# A minibinder against Peptidase E

Peptidase E belongs to a family of serine peptidases. The target here came from Actinomycetota, and the sequence used may represent a single domain of the protein.

Target sequence: MIICIQGGAEFSEKCREMDAYFLSLVPDLEITIFPGASEHERSAALTSENAIGYFASLGRKARRIKDLTDAQVLVLPGGSPRLLLESLVPHRDFLAGLPAIWGASAGAMVLAANTYLPDRGEQVAGLGFIPGRVQPHASSQHLAARTPGVWALAEHDGIVASLAEMNGELELPQLLRQFRKA

The site combined a helix bearing arginine, serine, leucine and asparagine side chains with neighboring loops rich in histidine, glutamate and small residues. The binder was a helical protein of 72 residues.

Starting binder sequence: MDEDIELIREALRAFERGSFEQASFMKALANQSSGYPLKVQRLLKQIADAIDDHDFPKIVSLIKQLLEELSQ

All structures and all effects on binding were computed, and none was measured. Each candidate carried one mutation, chosen by a script, and was compared with the running best, which at first was the starting design.

## The first helix and positions away from the center

Mutating binder glutamate 10 to leucine was predicted to impair binding. On the binder's first helix, Glu10 had formed a hydrogen bond to target His40 while lying close to the like charge of target Glu39. Leucine removed that possible repulsion but could not form the hydrogen bond, and the candidate could not be placed reliably on the target. The polar contact may have been worth more than the repulsion cost, and Glu10 was retained.

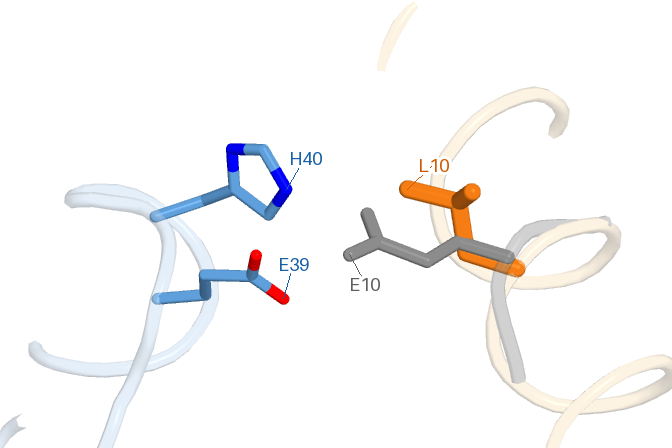
Binder glutamate 10 to leucine, with the old side chain in gray, the new one in orange, and target Glu39 and His40 in blue. Dashes in these pictures mark polar contacts in a single prediction; the text follows the consensus of the predictions, so the two can differ.

Changing leucine 67 to isoleucine left the ranking about the same. This position lay on the binder's fourth helix, where neither side chain made lasting contact with the target. An exchange of hydrophobic isomers outside the interface presumably disturbed little, and it was not carried forward.

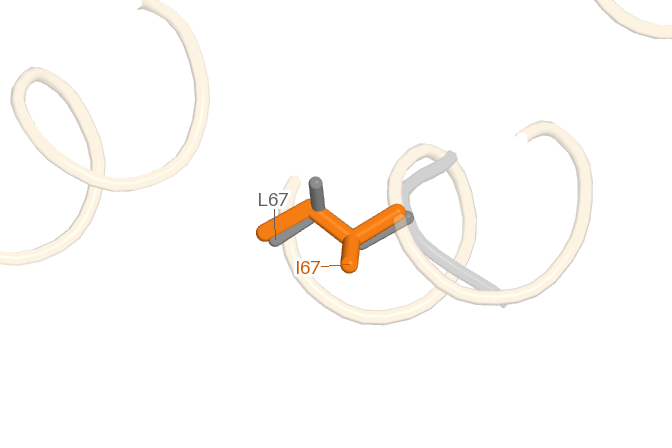
Binder leucine 67 to isoleucine, with no target residue near enough to be drawn.

The mutation of lysine 27 to isoleucine was computed to be highly unfavorable. Lys27, on the binder's second helix, had only grazed target Ala9 and Ser12, yet the candidate had no well-defined binding mode. Such faint contacts did not explain so large an effect, although a branched hydrocarbon may have been a poor substitute for a long, flexible, charged side chain. Lysine stayed.

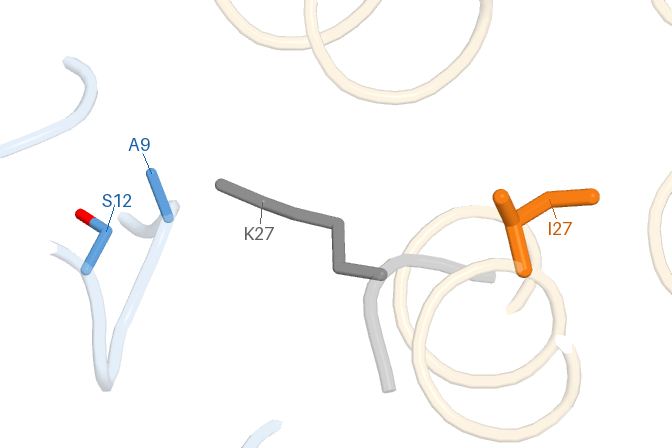
Binder lysine 27 to isoleucine, superimposed on the earlier design's pose beside target Ala9 and Ser12.

## Along the target helix

With glutamine 32 changed to lysine, the binder was predicted to bind much more weakly. Gln32, in the loop after the second helix, had rested against target Leu46 and formed a hydrogen bond to its backbone. The lysine candidate gave no dependable model of the complex and was dropped. A neutral amide probably suited this place because a charged group is costly to draw out of water beside a leucine.

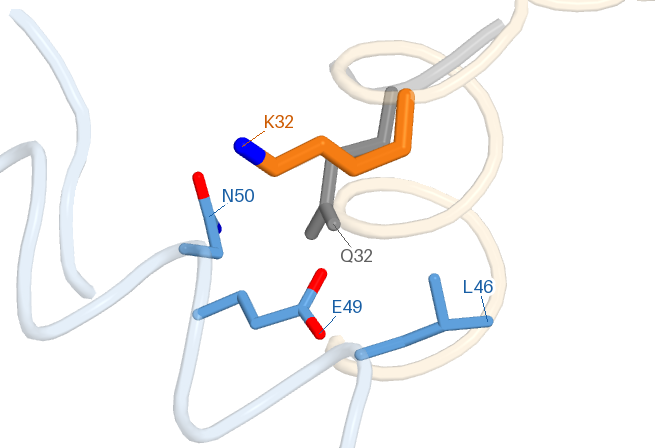
Binder glutamine 32 to lysine, with target Leu46, Glu49 and Asn50.

The candidate that changed glutamate 3 to aspartate ranked far lower. Near the start of the binder's first helix, Glu3 had lain against target Arg42, whereas with aspartate the binder's placement became uncertain. Aspartate has the same charge but is one methylene group shorter, which suggested that reach or packing surface mattered here. Glu3 was kept.

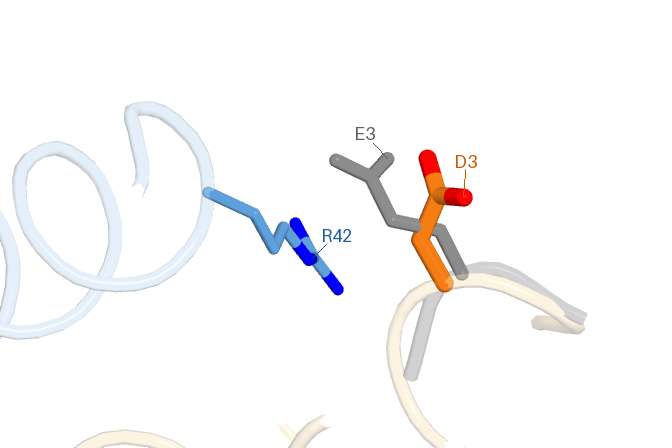
Binder glutamate 3 to aspartate, beside target Arg42.

Mutating phenylalanine 25 to aspartate was predicted to impair binding severely. From the binder's second helix, the Phe25 ring had covered target Ser43 and Leu46. No reliable complex emerged with aspartate, and the mutation was discarded. A small, strongly hydrated side chain was unlikely to replace the broad nonpolar surface that the ring offered to the leucine.

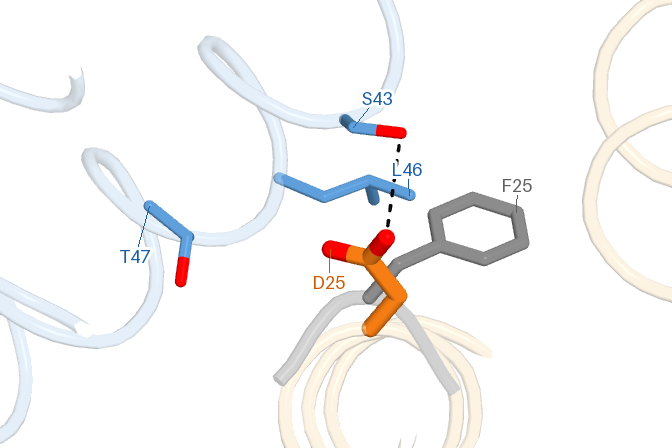
Binder phenylalanine 25 to aspartate, with target Ser43, Leu46 and Thr47.

## The target loops around His137, His156 and Ala9

With phenylalanine 20 changed to methionine, the binder was predicted to bind much more tightly. Phe20, in the loop before the second helix, had leaned on target His137, and Met20 did the same, so the identity of the partner did not explain the gain. One possibility was that a flexible thioether chain fitted against the imidazole more easily than a rigid phenyl ring. This candidate became the running best, and Met20 was carried forward.

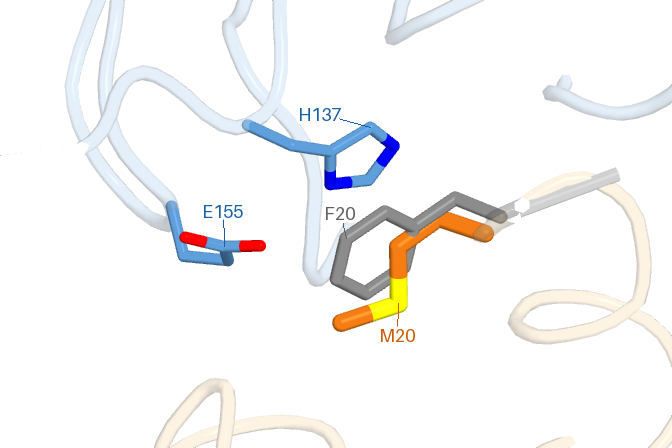
Binder phenylalanine 20 to methionine, with target His137 and Glu155.

On that background, aspartate 52 to asparagine was computed to be strongly unfavorable. Asp52, on the binder's third helix, had sat against target His156, whereas Asn52 only brushed target Ala9 and Glu155. Elsewhere, binder Ala28 lost its contact with target Asn50, and binder Leu29 lost the contact it made with target Leu46 in the running best. Since aspartate and asparagine are similar in shape, the negative charge may have helped to seat the binder as a whole. Asp52 remained.

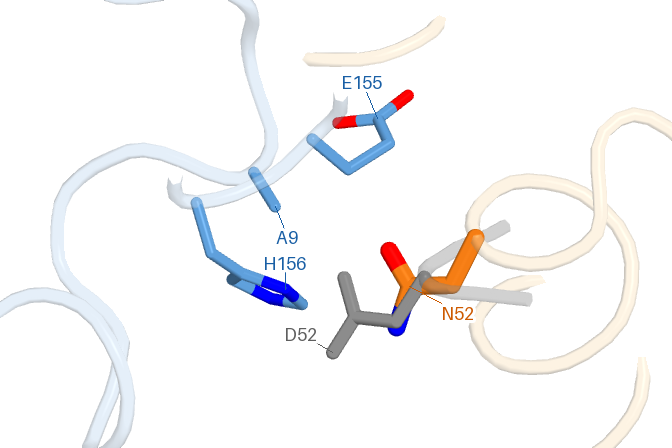
Binder aspartate 52 to asparagine, with target Ala9, Glu155 and His156.

Changing lysine 27 to arginine made no appreciable difference to predicted binding. The lysine had skimmed target Ala9, Glu10 and Ser12. Arginine settled more fully against Ala9, while binder Leu29 lost touch with target Leu46. Taken with the isoleucine result, this suggested that the position preferred a long, positively charged side chain and accepted either kind. The running best kept Lys27.

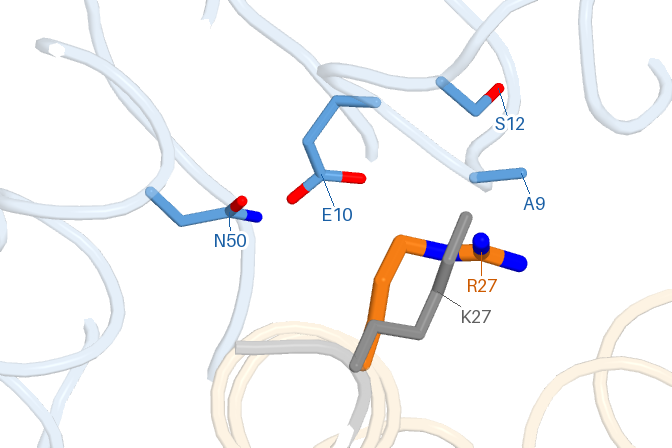
Binder lysine 27 to arginine, with target Ala9, Glu10, Ser12 and Asn50.

## Opposite target Arg42 and Leu46

The mutation of aspartate 4 to glutamine was predicted to make binding far worse. Asp4, on the binder's first helix, had formed a salt bridge with target Arg42, and the glutamine candidate had no clear orientation on the target. An amide can accept a hydrogen bond from arginine but cannot balance its charge, so loss of the ion pair was the likely cause. Asp4 was retained.

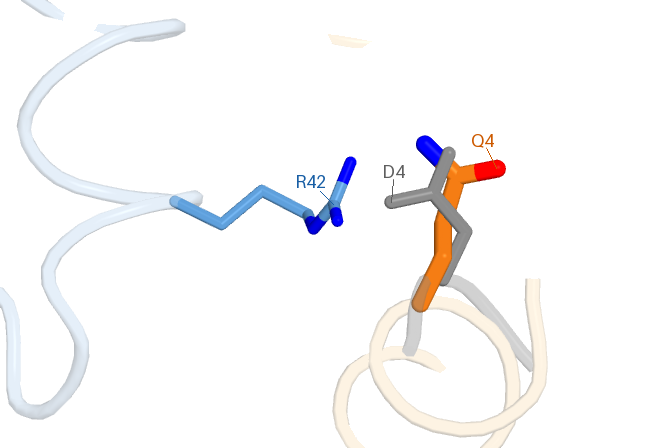
Binder aspartate 4 to glutamine, beside target Arg42.

The candidate that changed glutamine 32 to histidine ranked about level with the running best. His32 gave up the hydrogen bond to the backbone of target Leu46, but still lay against that residue and also reached target Glu49 and Asn50. Broader packing by a ring that is largely neutral may have compensated for the lost bond. The mutation was not adopted.

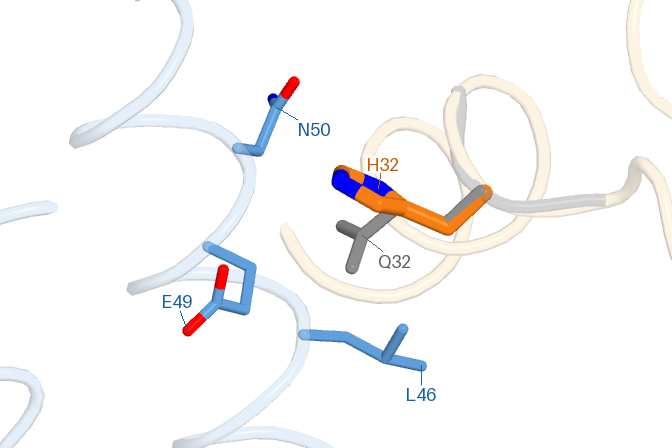
Binder glutamine 32 to histidine, with target Leu46, Glu49 and Asn50.

Changing glutamine 32 to glutamate was predicted to impair binding greatly. A carboxylate cannot donate a hydrogen bond to the backbone of target Leu46 as an amide can, and it might also have been repelled by nearby target Glu49. No trustworthy arrangement of the complex was found, and Gln32 stayed. With lysine and glutamate both disfavored and histidine tolerated, the simplest inference was that this position needed an uncharged polar residue.

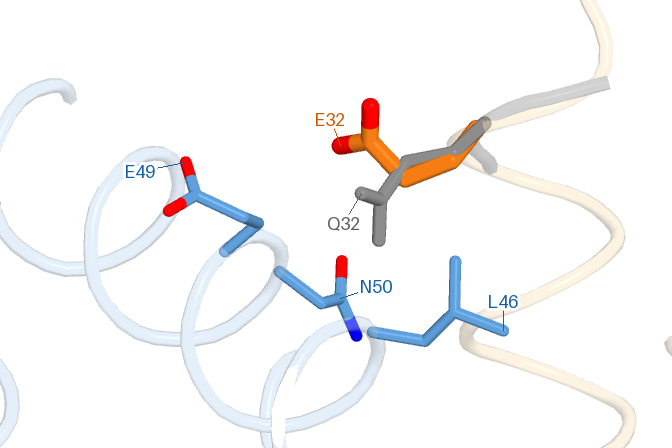
Binder glutamine 32 to glutamate, with target Leu46, Glu49 and Asn50.

## Around target Glu155 and Ser43

With histidine 54 changed to tyrosine, the binder ranked much lower. His54, in the loop after the third helix, had touched target His137 and formed a hydrogen bond to target Glu155. The tyrosine candidate could not be positioned with any certainty and was set aside. Tyrosine can also donate a hydrogen bond, but its longer side chain may have been too bulky for this space.

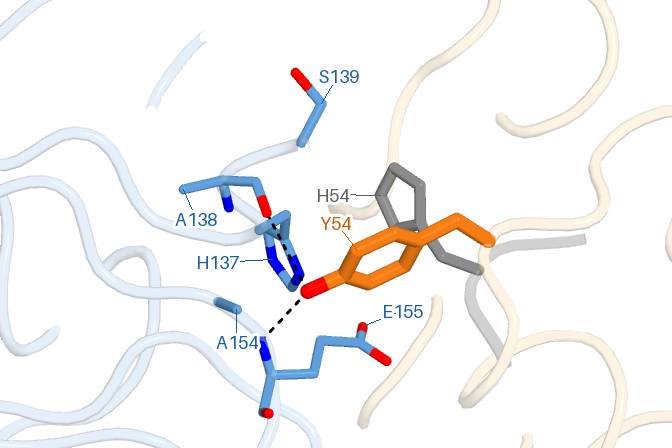
Binder histidine 54 to tyrosine, with target His137, Ala138, Ser139, Ala154 and Glu155.

Mutating leucine 7 to methionine was computed to be very unfavorable. On the binder's first helix, Leu7 had nestled against target His40 and Arg42, and Met7 kept both partners while adding target Ser43. Binder Glu10 and Lys27 gained packing against target His40 and Ala9, respectively, although binder Leu29 parted from target Leu46. These contacts did not readily explain the large decline, which showed that a more extensive interface need not rank higher. Leu7 was kept.

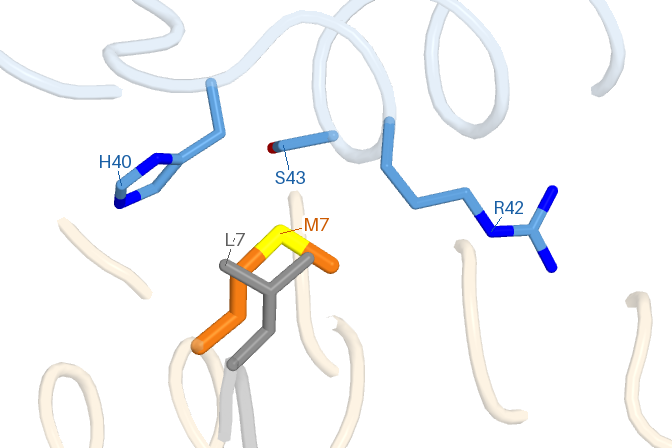
Binder leucine 7 to methionine, with target His40, Arg42 and Ser43.

The candidate that changed phenylalanine 25 to serine was predicted to bind far more weakly. Without the ring that had lain across target Ser43 and Leu46, the model did not settle on a convincing complex. Serine is neutral, so charge was not needed to explain the earlier aspartate result. Both outcomes pointed to the loss of a large hydrophobic surface, and Phe25 remained.

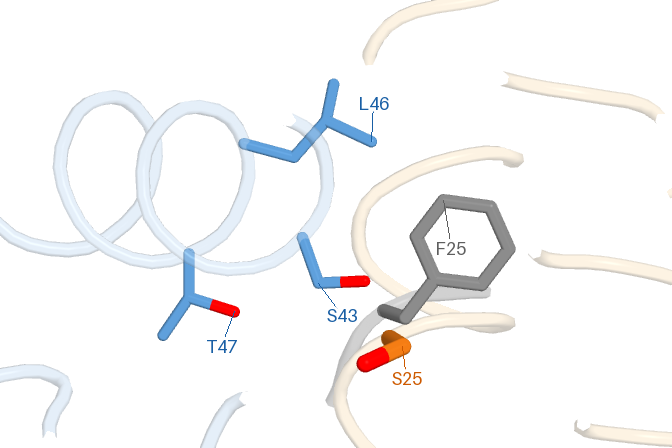
Binder phenylalanine 25 to serine, with target Ser43, Leu46 and Thr47.

Changing histidine 54 to asparagine was predicted to improve binding. Histidine had packed against target His137 and hydrogen-bonded to target Glu155. Asparagine reversed those roles, bonding to the backbone of His137 and resting against Glu155, and binder Asp52 gained a contact with target Ala9. A compact polar side chain may have fitted these loops more closely, in keeping with the result for the larger tyrosine. This candidate became the running best.

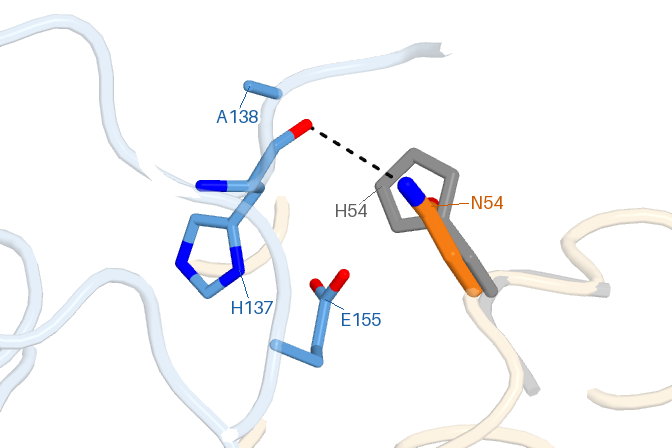
Binder histidine 54 to asparagine, with target His137, Ala138 and Glu155.

## The interface as a whole

The best design overall combined phenylalanine 20 to methionine with histidine 54 to asparagine. It ranked far higher than the starting design, and its interface was predicted with confidence.

Final binder sequence: MDEDIELIREALRAFERGSMEQASFMKALANQSSGYPLKVQRLLKQIADAIDDNDFPKIVSLIKQLLEELSQ

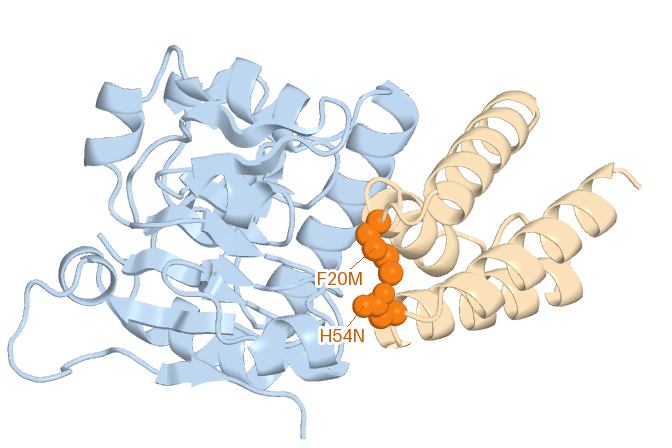
The final complex, with the target in pale blue, the binder in pale orange, and the mutated side chains Met20 and Asn54 as orange spheres.

Around target His40 and Arg42, the predictions favored a first helix that supplied a full-length glutamate at position 3, a salt-bridging aspartate at 4, leucine at 7 and a hydrogen-bonding glutamate at 10. Around target Leu46, they favored a large hydrophobic side chain at binder position 25 and an uncharged polar one at 32. Binder Glu21, Ser24, Ala28, Leu29 and Asn31 also met the target, but they were never varied, so their preferences remained unknown.

At the target's loops, the predictions favored flexible methionine at binder position 20 and compact asparagine at 54, both against target His137, together with aspartate at 52 and a long, positively charged residue at 27. The changes they disfavored were shortening the side chain at position 3, removing the negative charge at 4, 10 or 52, and placing methionine at 7, a small polar residue at 25, isoleucine at 27, a charge of either sign at 32 or a larger ring at 54.